Mutating a minibinder against a bacterial hemerythrin domain-containing protein

The target is a hemerythrin domain-containing protein from bacteria.

Target sequence: MINALVACLGCEHRKLNGLVTRLALVATRNVDSRDVAAANRDAFEIWEEIRHTLRSHLQIEDELVYSWGERHHAFSGSLLAALNDEREKMRKVLGELPGLSSGADQESQILLEHRATLLALTAILDSHVERYDGEVLPAIRRALFHR

Starting binder: MKKFIDALIEFAEELIDKLKKIVKSGEIAEKVDRAKKRFKKLQKAAKKNENENDEDKEKKIFDLLIALIKDLFKLDDEIEEEEQ

A model of the two together, with the target as the first chain:
């Protein structure tokens, strides 16, 4: 019943893993002064794609998948608490980063001004994907088969 | 977003089919029939929008599908309460 939606989220997690890896590389590498503008442009484009992807992704997880799991008692209280804590941390980090309306000045300075926040985002997203695969998906599968 | 809309459509259709098998008549059955009508309108709108690439319309369809599924969750709850 919920399987197609869960599979779609899994595909998005693979996309996010790729984006996170690329962002971490851009955010940690040393860059010659000649390449600083290109590095900032790359980081900003990766960030914008992550932000766009996460908006729908998190809405579906929050509104449908976690709600479904709660209704079917598929998730333990400790898992629900961890998921809520994760969403709070993610919301804070996403709120600290510039959006599309920030303009060219933010694009050219994103690594200078937001390097630590971008790295925190990559860590949170890595943890998110790991928890989904290791705890959320197994719990959903158990609920579907042990009714 | 298009993959999510397809997945939401599949999920909503399966949920509606489940509910119609369980409830054949009465107030809840009428609510399920109305939800099916909402679903068919959204399914048609999504199919029409596939070639238009209108991001605003796509977002509205996405939000309406989520709202529909949440209403179907509530109907599923109502059925369980009556069985108690």
């Amino acid at each position: 019943m919920i399987n197609a939606l869960v599979a779609c989220l899994g595909c998005e997690h693979r996309k996010l893993n790729g984006l996170v890896t690329r962002l971490a590389l851009v955010a940690t590498r040393n860059v010659d002064s000649r390449d600083v503008a290109a590095a900032n442009r790359d980081a900003f484009e990766i960030w914008e794609e992550i932000r766009h992807t996460l908006r729908s992704h998190l809405q579906i997880e929050d509104e449908l998948v976690y709600s479904w799991g709660e209704r079917h008692h598929a998730f333990s209280g400790s898992l629900l608490a961890a998921l809520n804590d994760e969403r709070e941390k993610m919301r804070k980090v996403l709120g600290e980063l510039p959006g599309l309306s920030s303009g060219a000045d933010q694009e050219s300075q994103i690594l200078l001004e937001h390097r630590a926040t971008l790295l925190a985002l990559t860590a949170i997203l890595d943890s998110h994907v790991e928890r989904y695969d290791g705890e959320v998906l197994p719990a959903i599968r158990r609920a579907l088969f042990h009714r | 977003m298009k993959k999510f809309i397809d997945a939401l459509i599949e999920f909503a259709e399966e949920l509606i089919d489940k509910l119609k098998k369980i409830v054949k008549s009465g107030e809840i059955a009428e609510k399920v029939d109305r939800a099916k009508k909402r679903f068919k309108k959204l399914q048609k709108a999504a199919k029409k929008n596939e070639n238009e690439n209108d991001e605003d319309k796509e977002k509205k369809i996405f939000d309406l599908l989520i709202a529909l599924i949440k209403d179907l969750f509530k109907l599923d709850d109502e059925i369980e309460e009556e069985e108690q």

All structures and binding effects here are computed predictions, and none has been measured.

Step 1. R38E reverses a charge on binder helix 2, where the arginine has no lasting contact with the target. Predicted binding is essentially unchanged, and the starting design remains the running best. The glutamate makes no contact either, and a new hydrogen bond from the binder's F73 backbone to target R71 brings no evident benefit.

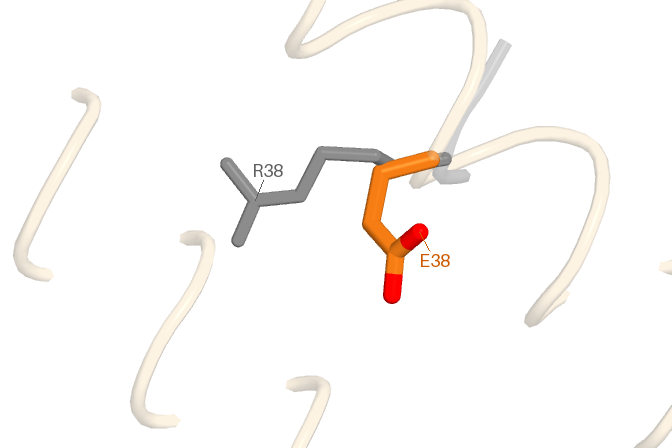
R38E has no target residue near enough to draw; in the close-ups, old side chains are gray, new ones orange and target residues blue. Here and below, any dashes link polar atoms that lie close in one sampled model; some don't hold up in repeat predictions, and the text doesn't count them.

Step 2. A7V enlarges a helix 1 alanine lying against target A4 and L5, while F62K replaces a helix 3 ring resting on target S56 and I60. Predicted binding is much weaker, and the complex cannot be modelled reliably. A charge on that largely nonpolar patch could be costly, as could crowding by valine.

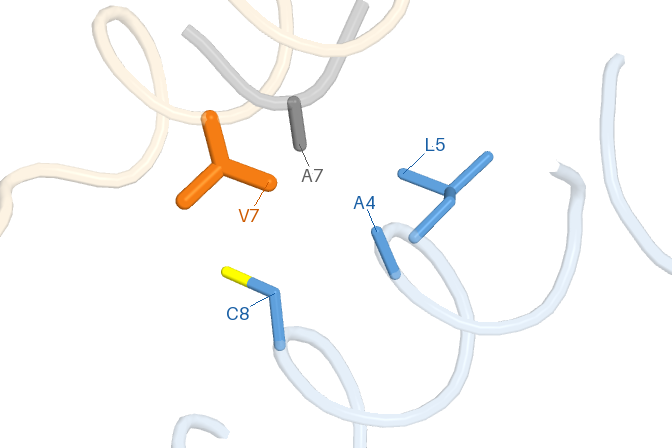
A7V beside target A4, L5 and C8.

Step 3. M1N changes the binder's first residue, which grazes target S56, and I66M changes a helix 3 residue nestled among target Q59, I60, E63 and L64. The predicted effect is negligible, so neither is kept. Methionine holds the same four partners, suggesting room for another hydrophobic shape, while the asparagine only brushes target E12.

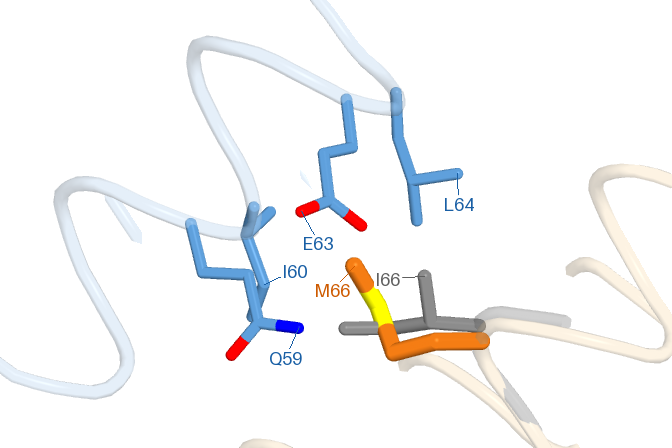
I66M with target Q59, I60, E63 and L64.

Step 4. K59L, F62Y, F73L and D77P all fall on helix 3. Binder K59 skims target Q59, F62 covers target S56 and I60, F73 lies across target L64, W68 and R71, and D77 forms a salt bridge with that arginine. The variant comes out far behind in the prediction, with no dependable placement. Proline removes the bridging charge and may distort the helix, but any of the four could contribute.

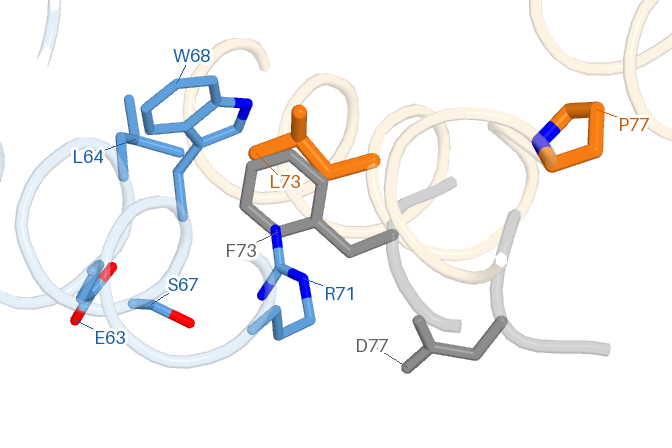
F73L and D77P near target E63, L64, S67, W68 and R71.

Step 5. E14V alters a helix 1 glutamate leaning on target M1, and F73L shrinks the ring over target L64, W68 and R71. Predicted binding is reduced. Both replacements scarcely reach their old partners, so lost packing at either site or both is the likely cost.

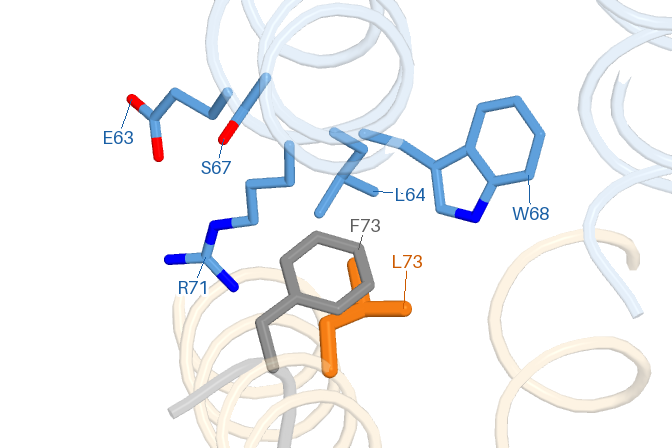
F73L facing target E63, L64, S67, W68 and R71.

Step 6. K74F replaces a lysine just touching target R71, and D77E lengthens that arginine's salt-bridge partner. The pair is predicted to diminish binding. The bridge survives, the phenylalanine finds no steady partner, and binder F62 adds a contact with target Q59. These contacts do not explain the loss.

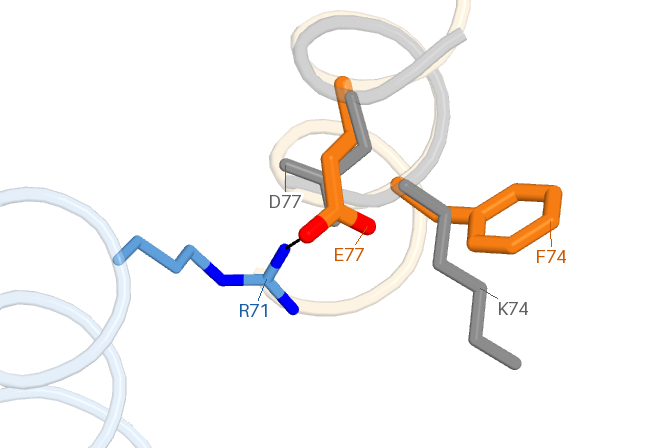
D77E and K74F with target R71.

Step 7. K18Y removes a helix 1 positive charge sitting close to the likewise positive target R147. The predicted effect is negative. Tyrosine packs against target M1 and R147 and hydrogen-bonds to the latter, which also gains a salt bridge with binder D76. However, binder A7 trades target A4 for C8, and binder L8 loses target L5. A shift in how helix 1 sits may outweigh the local gains.

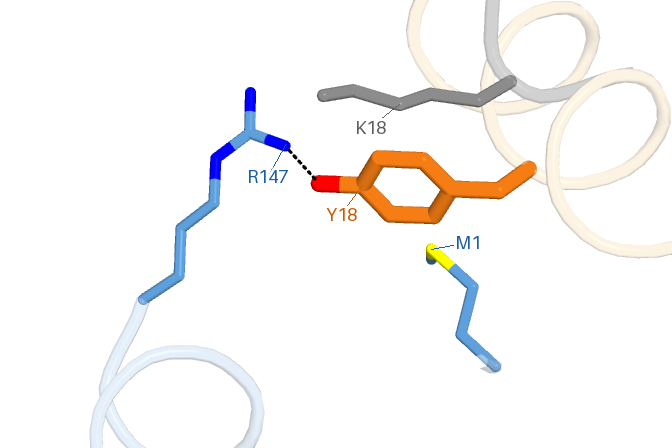
K18Y with target M1 and R147.

Step 8. D76E and E80K change two acidic helix 3 residues, neither in regular contact with the target. Predicted binding is stronger, and both mutations enter the running best. Binder E76 just reaches target H72, and K80 has no steady partner. The contacts explain little; a more stable helix is possible, since glutamate favors helices and can pair with a lysine four residues along.

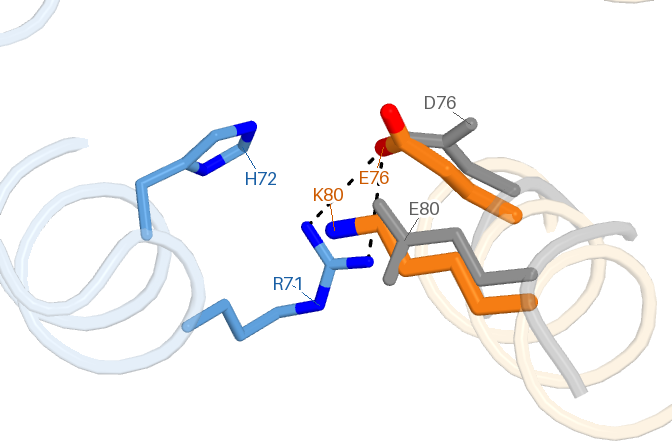
D76E and E80K with target R71 and H72.

Step 9. F62L trims the ring on target S56 and I60, and K70E reverses the charge of a helix 3 lysine salt-bridged to target E63. Predicted binding is sharply reduced, and no trustworthy complex emerges. Two facing glutamates would be expected to repel, and leucine may cover less surface, though the effects cannot be separated.

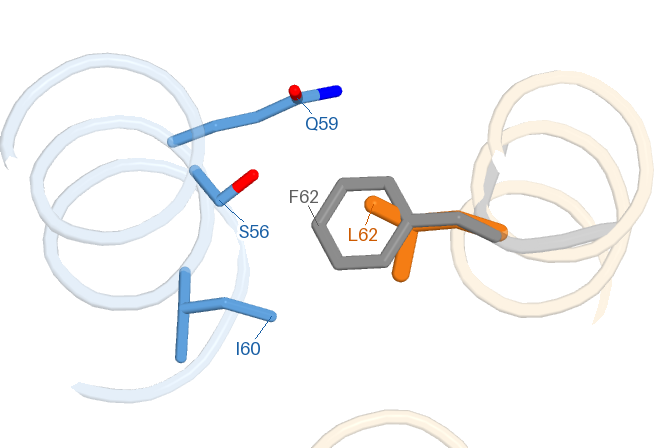
F62L, overlaid on the earlier design's pose, with target S56, Q59 and I60.

Step 10. E14D, F62L, E76M and D77N alter the binder residues meeting, respectively, target M1, the S56 and I60 patch, the edge of H72, and R71. The predicted effect is strongly negative, and the binder's position becomes uncertain. Asparagine cannot form the salt bridge, and the ring at 62 is gone again, but neither is tested alone.

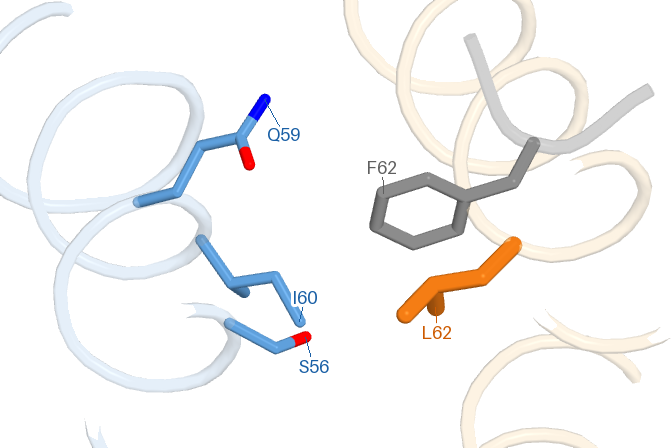
F62L near target S56, Q59 and I60.

Step 11. F4Q puts a polar side chain in place of a helix 1 ring surrounded by target C8, L9, E12, S56, H57 and I60. Predicted binding is improved, and this becomes the running best. Glutamine still packs against target C8, E12 and I60, and adds hydrogen bonds to E12 and S56. Binder A7 and E10 pick up target C8 and A4, respectively, while binder L8 loses target I60 and binder I66 loses target Q59. This partly polar pocket seems to reward a side chain that both reaches in and satisfies its polar groups.

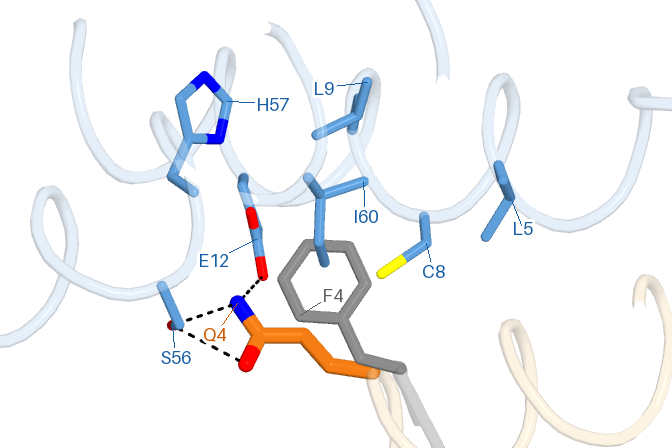
F4Q among target L5, C8, L9, E12, S56, H57 and I60.

Step 12. M1N, Q4S, F11Y and K70Y come together. Binder M1 grazes target S56, Q4 hydrogen-bonds to target E12 and S56, F11 rests on target M1, I2 and L5, and K70 pairs with target E63. Predicted binding is far weaker, without a credible docked arrangement. Serine may be too short for the pocket, and tyrosine at 70 gives up the salt bridge, but the cause is unresolved.

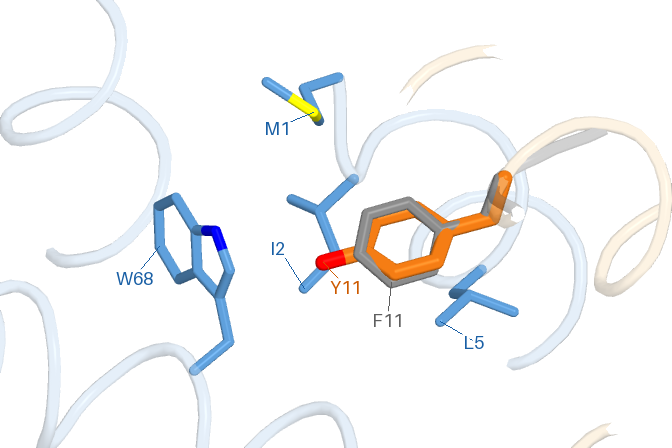
F11Y, overlaid on the earlier design's pose, with target M1, I2, L5 and W68.

Step 13. K2N and K21E change binder residues without steady target partners, D63Q changes one skimming target Q59, and F73Y adds a hydroxyl to the ring on target L64, W68 and R71. The set is predicted to boost binding, and all four join the running best. Binder Q63 hydrogen-bonds to target Q59, while Y73 keeps the ring's packing and hydrogen-bonds to the backbone of target L64. Binder N2 and E21 still make no contact. The new bonds plausibly help, though no mutation can be credited individually.

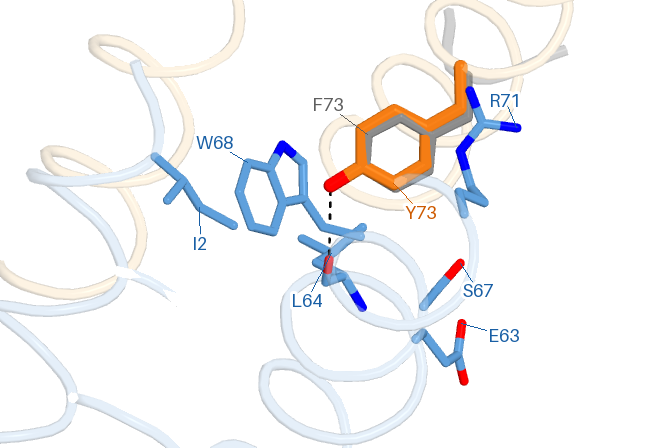
F73Y with target I2, E63, L64, S67, W68 and R71.

Step 14. L8I, F11H, I22E and I69V are made together. Binder L8 touches target L5, F11 covers target M1, I2 and L5, I22 has no regular partner, and I69 meets target L64. The variant comes out about level in the prediction and is not kept. Binder I8 now contacts target I60 and L64, H11 retains target I2 and L5 and hydrogen-bonds to the M1 backbone, V69 still reaches target L64, and E22 stays uninvolved. These sites appear tolerant, unless gains and losses cancel.

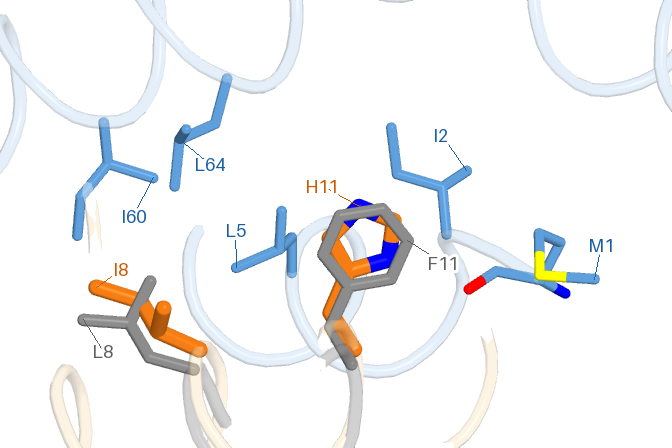
F11H and L8I with target M1, I2, L5, I60 and L64.

Step 15. F62P, alone, replaces the ring on target S56 and I60. Predicted binding is weaker. Proline only brushes target S56, binder L8 and I66 take up contact with target I60, and binder Q4 loses its hydrogen bond to S56. Lost coverage probably contributes, perhaps with helix strain. The drop is milder than in earlier combinations that changed F62, so their other mutations may have mattered too.

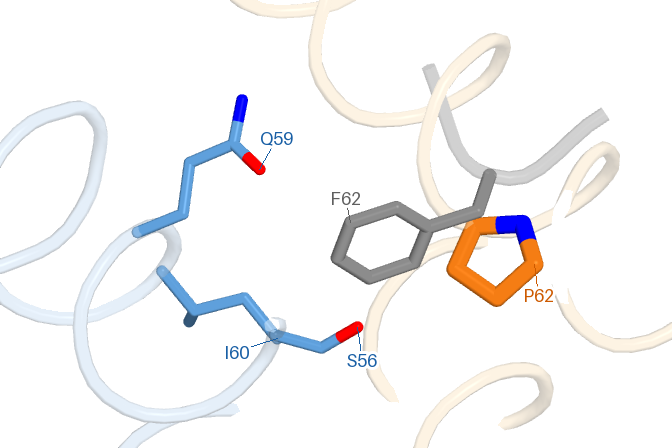
F62P with target S56, Q59 and I60.

Step 16. Q4N shortens the amide bonded to target E12 and S56, and D77H replaces the acid paired with target R71. Predicted binding is greatly reduced. Asparagine keeps both hydrogen bonds and its contact with target I60 but stops packing against C8 and E12. Histidine finds no partner, and binder L8 loses target L5. Looser packing and the missing salt bridge could both be responsible.

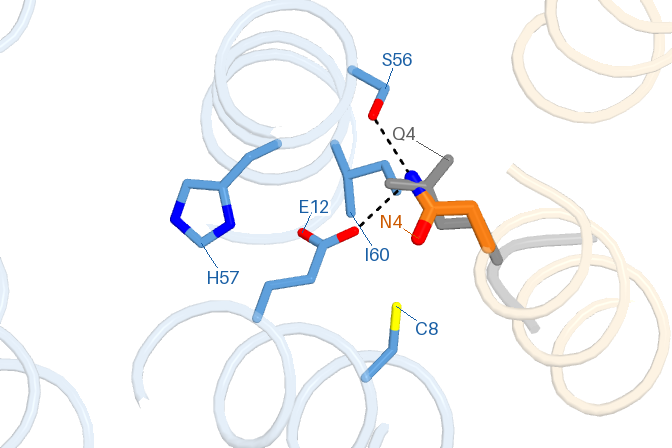
Q4N among target C8, E12, S56, H57 and I60.

Step 17. A7Q, K59R, F62I and I69V change an alanine against target A4 and C8, a lysine near the positive target R55, the ring on target S56 and I60, and an isoleucine on target L64. The variant falls well behind in the prediction. Binder Q7 and V69 keep their partners, R59 preserves the like-charge pairing, and I62 loses target I60. Binder Q4, L8 and E10 lose target C8, L5 and A4, respectively, hinting that the bulkier glutamine displaces helix 1.

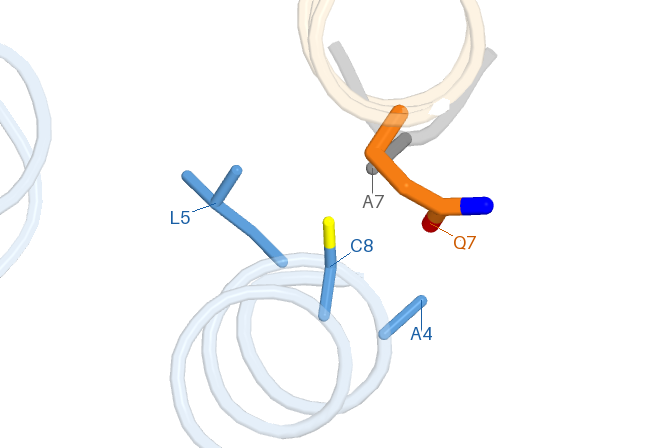
A7Q against target A4, L5 and C8.

The best design overall comes from step 13. It carries K2N, F4Q, K21E, D63Q, F73Y, D76E and E80K, and has a confidently modelled interface and much stronger predicted binding than the start.

Final binder: MNKQIDALIEFAEELIDKLKEIVKSGEIAEKVDRAKKRFKKLQKAAKKNENENDEDKEKKIFQLLIALIKDLYKLEDEIKEEEQ

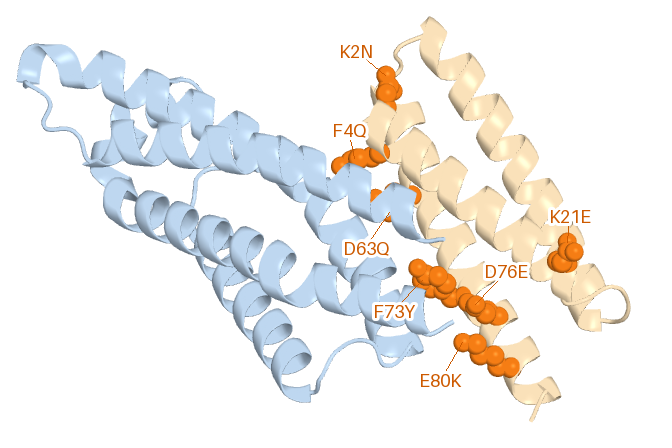
The final complex, with the target pale blue, the binder pale orange and side chains that differ from the start as orange spheres.

Against this target, the predictions favor a hydrophobic face on binder helices 1 and 3, edged with well-placed polar groups. On helix 1, they prefer glutamine at 4, hydrogen-bonded to target E12 and S56 while packing against C8 and I60. The best design keeps alanine at 7 against target A4 and C8, and nonpolar residues at 8 and 11 over target L5, though histidine at 11 seems tolerated.

On helix 3, the predictions favor phenylalanine at 62 over target S56 and I60, hydrophobic residues at 66 and 69 against target L64, and an aromatic ring at 73 across target L64, W68 and R71. Tyrosine there and glutamine at 63 add hydrogen bonds, although they were only tested together. Lysine at 70 and aspartate at 77 complement target E63 and R71.

The predictions disfavor replacing F62 and installing tyrosine at 18, despite its extra contacts. On the weaker evidence of combined mutations, they also argue against enlarging position 7, shortening the glutamine at 4, losing the ring at 73 and breaking either salt bridge.